# Antibody Fv against a DUF6943 family protein: design review

The target was a DUF6943 family protein from Flammeovirgaceae.

Target sequence: MYLIQSYSVNSSLQADFYIQSKGVNAGKPMREPSANCFIVLTDRSQLLPDYFYYMVLAAFNTGIFRKYLSGSVIPFLTQKDFSKALLEYYKRGG

Starting binder, heavy and light variable domains: VH: QVQLVQSGAEVKKPGSSVKVSCKAFGGTNYDLDFSWVRQAPGQGLEWMGRIDPDDGTTNYAQKFQGRVTLIADKSTNTAYMELSSLRSEDTAVYYCAGNNDSPGTFLFEIWGQGTMVTVSS VL: DIQMTQSPSSLSASVGDRVTITCRASQGISRFLAWYQQKPEKAPKSLIYATYYLQSGVPSRFSGSGSGTDFTLTISSLQPEDFATYYCQQFRSKPATFGGGTKVEIK

Every structure and binding effect described here was computed by a model; none was measured in a laboratory.

## CDR-H1 and CDR-H3 beside the lysine helix

The first mutant was H:D31N/H:T105P. (H: and L: mark the binder's chains, each numbered sequentially; residues without a prefix belong to the target.) H:D31, in CDR-H1, formed a salt bridge with K80, hydrogen-bonded to T78 and to the backbone of K80, and lay against both residues. H:T105, in CDR-H3, rested on L3. The predicted effect was neutral, and the parent stayed in place. H:N31 still lay against T78 and K80 and hydrogen-bonded to K80 and D81, while H:P105 moved to M1. Asparagine gave up the charge pairing with K80, but H:D52 and H:D54 gained salt bridges with K84, which may have balanced the loss.

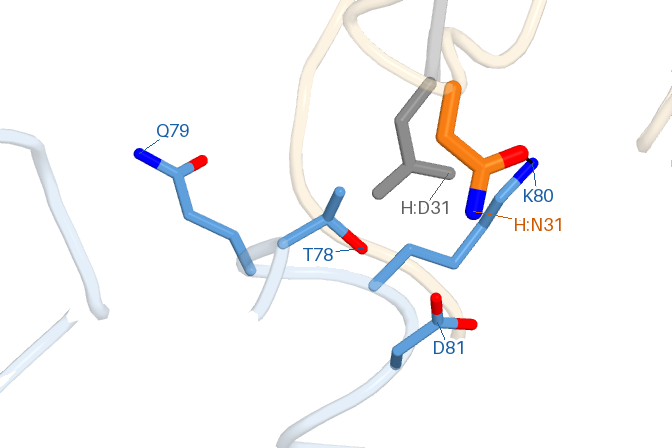
H:D31N beside the target's T78, Q79, K80 and D81, with the old side chain in gray, the new one in orange and the target's residues in blue. Here and below, any dashes link polar atoms that lie close in one sampled model; the text follows the consensus of the predictions, so the two can differ.

## The light-chain face and its border with CDR-H3

H:L107R/L:Y53R/L:F91S changed three residues on the target's strand face. H:L107 packed against L3 and Q5, and L:F91, in CDR-L3, against L3. L:Y53, in CDR-L2, covered L13, I39 and L41 and hydrogen-bonded to the backbone of Q14. The mutant was far inferior by the predicted score, so the parent was kept. The model could not place it reliably, leaving no new contacts to interpret. A plausible reason is that charged or small polar side chains were poor substitutes for greasy ones here.

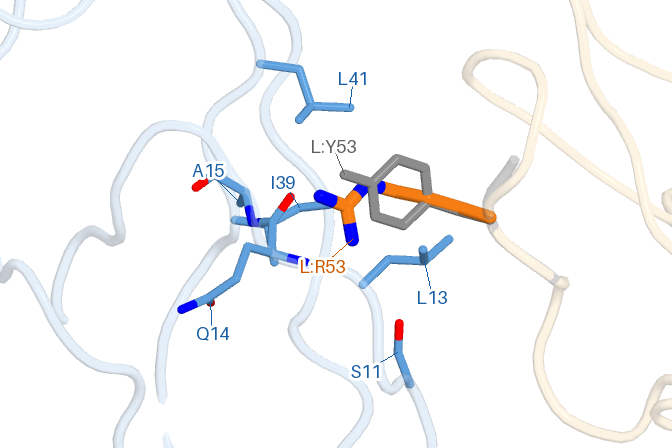
L:Y53R laid onto the earlier design's pose, near the target's S11, L13, Q14, A15, I39 and L41.

Next came H:L107T/L:F32Q. The leucine was the one just described; L:F32, in CDR-L1, packed against M1, T42 and D43. Computed binding was again far worse than the parent's, which remained. No trustworthy placement emerged. Both replacements swapped a hydrophobic side chain for a polar one, probably weakening the cover over M1 and L3, though the pair cannot be separated.

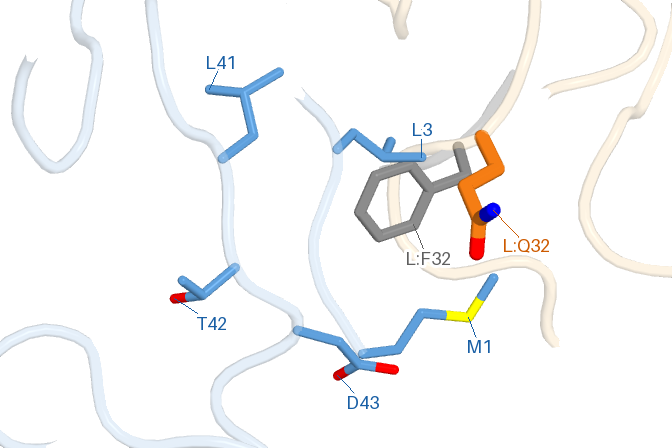
L:F32Q near the target's M1, L3, L41, T42 and D43.

L:S30L/L:R92I stayed within the light chain. L:S30 only grazed D43, whereas L:R92, in CDR-L3, formed a salt bridge with D43, hydrogen-bonded to S45 and lay against M1. The predicted effect was strongly negative, and the parent was retained. The modelled pose was too uncertain to show new contacts. Isoleucine cannot pair with the negative charge of D43, a likely contributor.

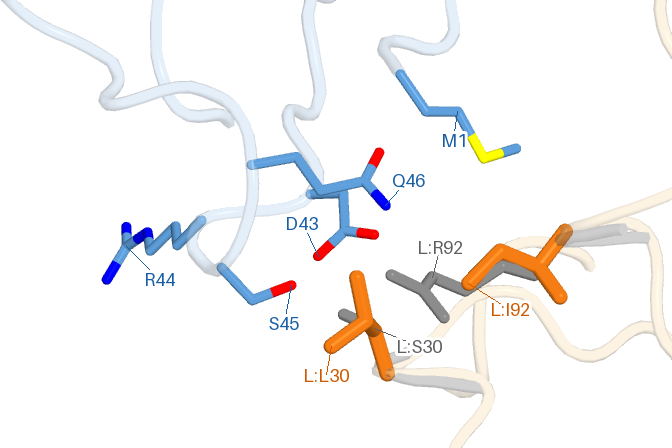
L:R92I and L:S30L laid onto the earlier design's pose, near the target's M1, D43, R44, S45 and Q46.

## CDR-H2, CDR-H3 and the two edges of the interface

In H:D52E/H:S102K, the first replacement lengthened an acidic side chain in CDR-H2 that formed a salt bridge with K80. The second put a positive charge in CDR-H3, where H:S102 had hydrogen-bonded to the backbone of I4. By the score this mutant was far inferior, and the parent stood. Its interface could not be modelled with confidence. Lysine near a lysine-bearing helix may have been unfavorable, but the effect of H:D52E remained unresolved.

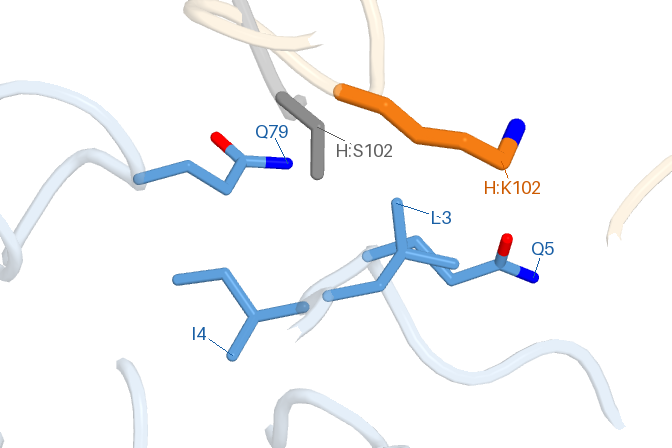
H:S102K near the target's L3, I4, Q5 and Q79.

H:N29W/L:R31Q/L:Y49H touched opposite edges. H:N29 lay against F76. L:R31 formed a salt bridge with D16, packed on L41 and hydrogen-bonded to the backbone of T42, although it sat near the like-charged R44. L:Y49, a framework residue, covered L3, Q5 and I39. The predicted effect was plainly negative, and the parent was unchanged. H:W29 made no steady contact, L:Q31 merely brushed L41 and T42, and L:H49 kept only Q5. H:Y30 gained packing on F76 and T78, but H:D31 lost its hydrogen bonds and its packing on K80. Neutral glutamine could not replace the salt bridge with D16, one probable part of the loss.

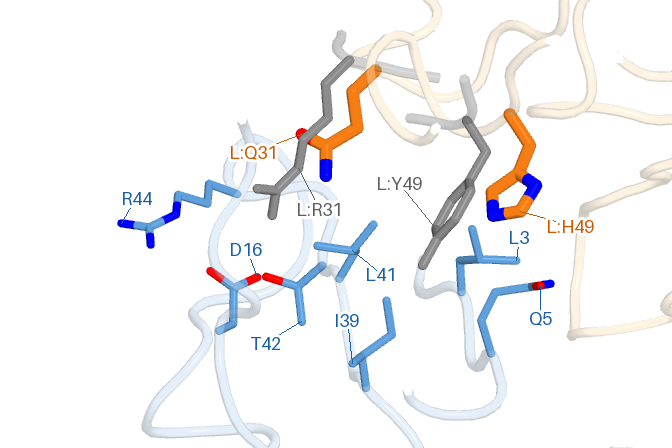
L:Y49H and L:R31Q near the target's L3, Q5, D16, I39, L41, T42 and R44.

H:N100Y/H:D101N/H:S102Y rebuilt the tip of CDR-H3. H:N100 had no steady contact; H:D101 packed on Q5 and S6 and hydrogen-bonded to S6, including its backbone; H:S102 hydrogen-bonded to the backbone of I4. This mutant was superior by the predicted score and became the new parent. H:Y100 grazed Q79 and K80, H:N101 packed on L3 and hydrogen-bonded to the backbone of I4, and H:Y102 packed on Y2 and S83 and hydrogen-bonded to the backbone of Y2. The larger aromatic side chain at 102 may have helped by covering more of the target, but the three replacements were not tested apart.

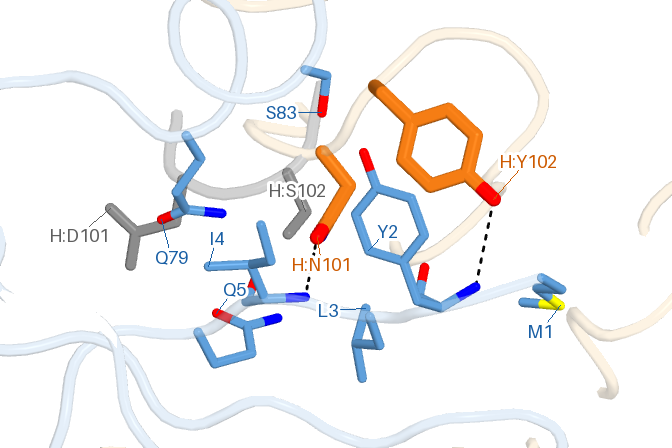
H:D101N and H:S102Y, with the old binder laid onto the new pose, near the target's M1, Y2, L3, I4, Q5, Q79 and S83.

H:D33T/H:T105L followed. H:D33, in CDR-H1, formed a salt bridge with K80, while H:T105 now only skimmed M1, Y2 and L3. Predicted binding was about level with the parent's, and the parent was kept. H:T33 barely met K80, whereas H:L105 packed on M1 and L3. H:Y102 shifted from Y2 toward K80. Greasy contact gained at 105 may have offset charge lost at 33.

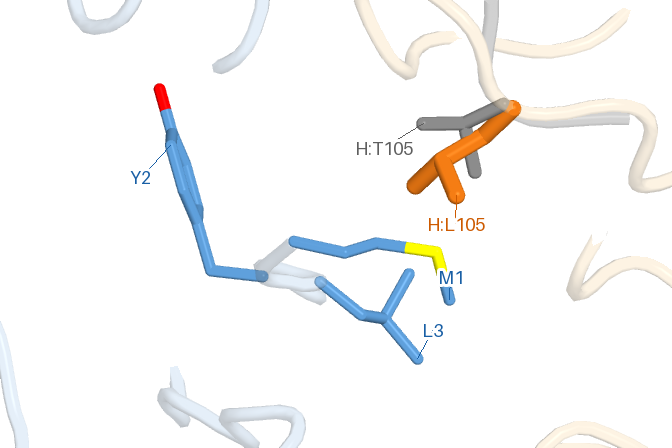
H:T105L near the target's M1, Y2 and L3.

## CDR-L1, CDR-L2 and the tip of CDR-H3

L:S30T/L:R31A/L:Y53R returned to the light chain. L:S30 still grazed D43, L:R31 still paired with D16, and L:Y53 still covered L13, I39 and L41. The mutant was far inferior by the predicted score and the parent remained. No dependable pose was available. Alanine removed the charge facing D16, and arginine replaced an aromatic ring on a greasy patch; either could have contributed.

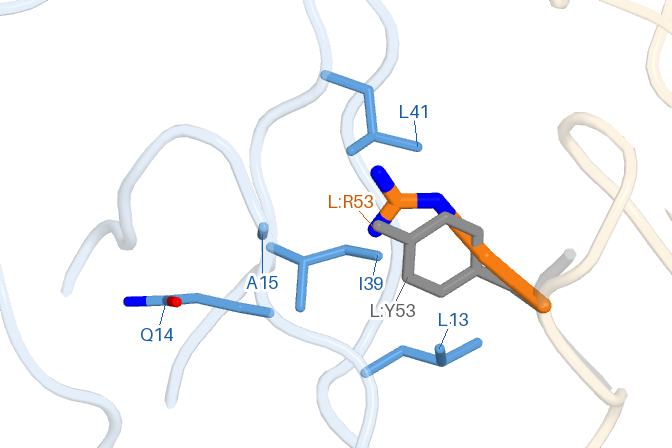
L:Y53R laid onto the earlier design's pose, near the target's L13, Q14, A15, I39 and L41.

H:T105P/L:A96P placed a proline in each third CDR. H:T105 had only light contact with M1, Y2 and L3, and L:A96 had no steady contact. The predicted effect was positive, and this mutant was carried forward as the parent. H:P105 packed on M1 and L3; L:P96 still met nothing on the target. H:Y102 left Y2, packed on K80 and K84, and made a backbone hydrogen bond to S83. The added hydrophobic contact at 105 may have helped, but the contacts did not reveal what L:P96 contributed.

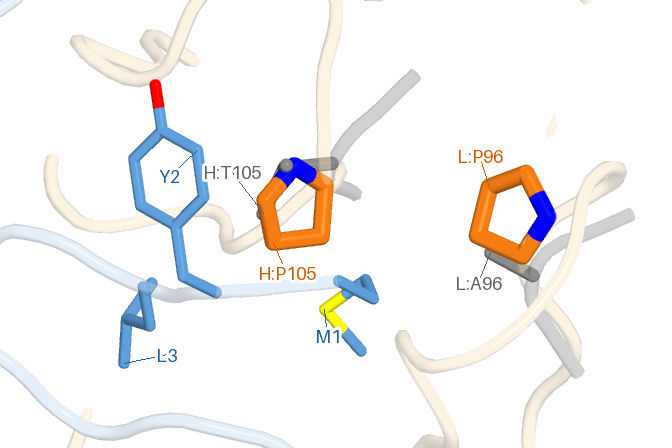
H:T105P and L:A96P near the target's M1, Y2 and L3.

H:Y102L/L:Y53T removed two tyrosines. H:Y102 by then packed on K80, S83, K84 and L87, with its backbone hydrogen bond to S83; L:Y53 kept its place over L13, I39 and L41. Computed binding fell far below the parent's, which was retained. The model gave no reliable arrangement. Both replacements gave up an aromatic ring, a likely but unseparated cause.

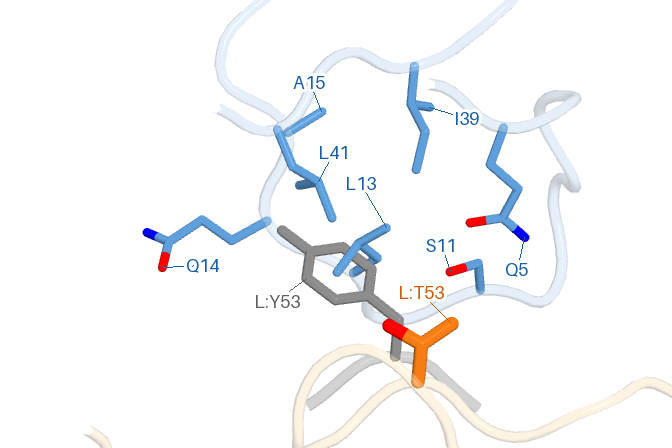
L:Y53T near the target's Q5, S11, L13, Q14, A15, I39 and L41.

H:Y102R/L:R92Y exchanged an aromatic for a charge on one chain and a charge for an aromatic on the other. H:Y102 had the contacts just described; L:R92 packed on M1 and paired with D43. The predicted effect was strongly negative, so the parent stood. H:R102 only skimmed Q79 and S83. L:Y92 packed on M1 and D43 and hydrogen-bonded to D43 and Q46. H:D33 and H:D54 lost salt bridges with K80 and K84 respectively. Arginine probably suited the positively charged neighborhood of K80 and K84 poorly.

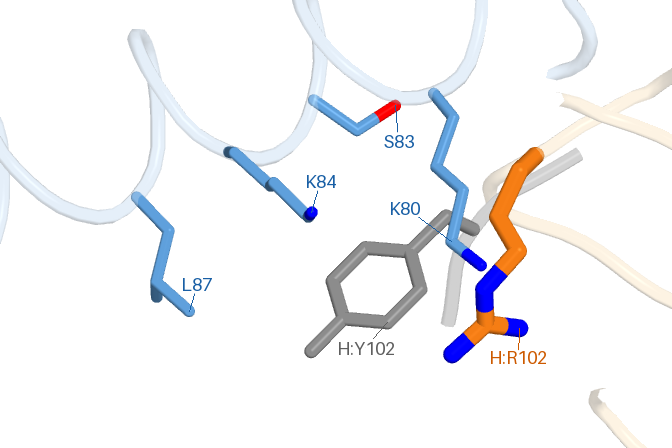
H:Y102R near the target's K80, S83, K84 and L87.

L:R31K/L:Y53V made gentler changes to two established contacts: L:R31 with D16, L41 and T42, and L:Y53 with L13, I39, L41 and Q14. Even so, the mutant was far inferior by the predicted score, and the parent was kept. L:K31 preserved the salt bridge with D16 and the packing on L41, but not the hydrogen bond to T42. L:V53 packed on S11 instead of its former partners. Valine's smaller, nonaromatic side chain may have been insufficient there.

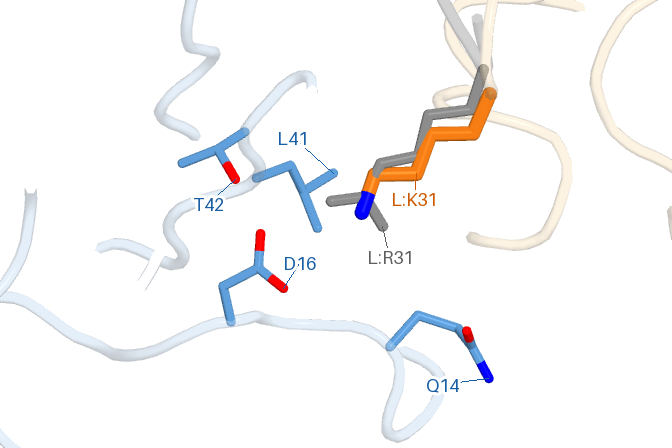
L:R31K near the target's Q14, D16, L41 and T42.

## CDR-H1, CDR-H2 and the light-chain periphery

H:D31N/L:F91I revisited CDR-H1. H:D31 now hydrogen-bonded to T78 and packed on T78 and K80; L:F91 packed on L3. This mutant was superior by the predicted score and became the parent. H:N31 kept its packing and hydrogen-bonded to D81, while L:I91 had no steady contact. H:L32 gained a backbone hydrogen bond to K80, and H:Y100 a backbone-to-backbone one. Losses included the salt bridge from H:D33 to K80. Neutral asparagine was probably easier to accommodate near D81 than aspartate, but the gain could not be assigned to it alone.

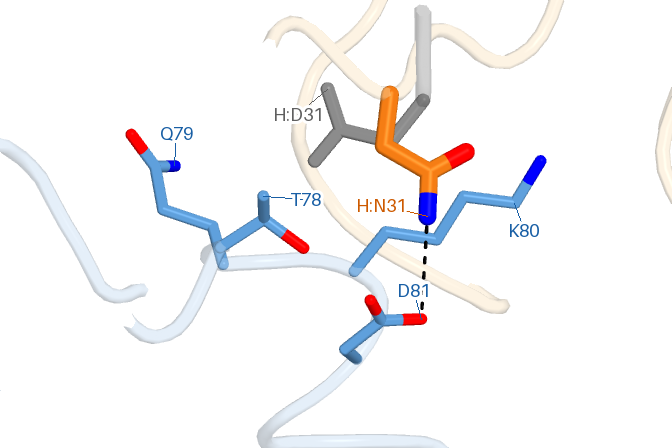
H:D31N near the target's T78, Q79, K80 and D81.

H:Y30T/L:Y52S altered two quiet positions: H:Y30 had no steady contact, and L:Y52, in CDR-L2, barely reached L13. The score predicted a positive effect, and the mutant was taken as the parent. Neither new side chain improved its own contact. Nearby, H:N29 gained packing on T78 and a hydrogen bond to Q79, perhaps because the smaller threonine left more room, but the contacts did not settle the reason.

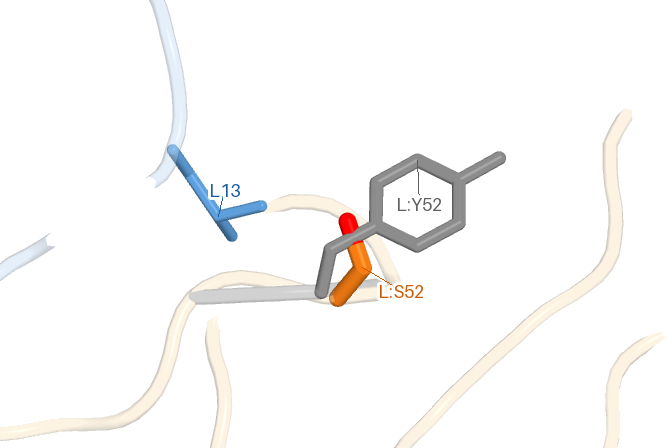
L:Y52S near the target's L13.

H:D52N/H:D54E tested the acidic pair in CDR-H2. Both aspartates formed salt bridges with K80 and K84, though H:D54 also lay near the like-charged D81. The mutant was far inferior by the predicted score, leaving the parent in place. H:N52 had no steady contact and H:E54 only brushed K80; H:N29 and H:N31 also lost contacts. Removing the charge at 52 probably hurt, while the separate effect of the longer acid at 54 remained unclear.

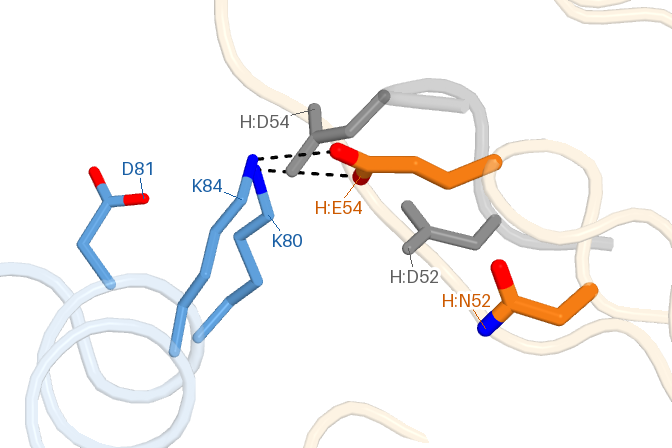
H:D54E and H:D52N near the target's K80, D81 and K84.

## The best design

The overall best was the mutant completed by H:Y30T/L:Y52S. It also carried H:D31N, H:N100Y, H:D101N, H:S102Y, H:T105P, L:F91I and L:A96P, and its predicted binding was far superior to the starting design's.

Best binder, heavy and light variable domains: VH: QVQLVQSGAEVKKPGSSVKVSCKAFGGTNTNLDFSWVRQAPGQGLEWMGRIDPDDGTTNYAQKFQGRVTLIADKSTNTAYMELSSLRSEDTAVYYCAGNYNYPGPFLFEIWGQGTMVTVSS VL: DIQMTQSPSSLSASVGDRVTITCRASQGISRFLAWYQQKPEKAPKSLIYATSYLQSGVPSRFSGSGSGTDFTLTISSLQPEDFATYYCQQIRSKPPTFGGGTKVEIK

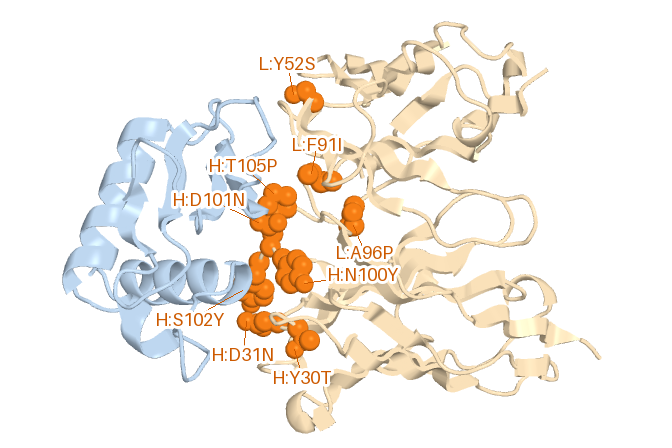
The whole final complex, with the target in pale blue, the binder in pale orange and the side chains that differ from the start as orange spheres.

## What this target wants from a binder

The predictions favored acidic side chains facing K80 and K84. Aspartate at H:52 and H:54 filled that role; all replacements there scored far worse, though always in combination. At H:31, asparagine was acceptable in one pairing and part of a gain in another.

At H:102, tyrosine was favored over lysine, leucine and arginine, with the caveat that other positions changed too. A hydrophobic residue at H:105 suited M1 and L3: proline and leucine were tolerated, and proline appeared in one improvement.

On the light chain, the predictions favored tyrosine at L:53 over L13, I39 and L41; arginine, threonine and valine all accompanied large losses. They also favored keeping L:Y49, L:F32 and H:L107 over the greasy strand surface. Arginine at L:31 and L:92 suited D16 and D43, and every mutant that replaced either one was predicted to be worse.

The main things to avoid were positive charge at H:102, loss of acid at H:52, and polar or undersized replacements at L:53. L:91 was less clear: serine accompanied a large loss, isoleucine a gain. Single replacements would be needed to settle these shared effects.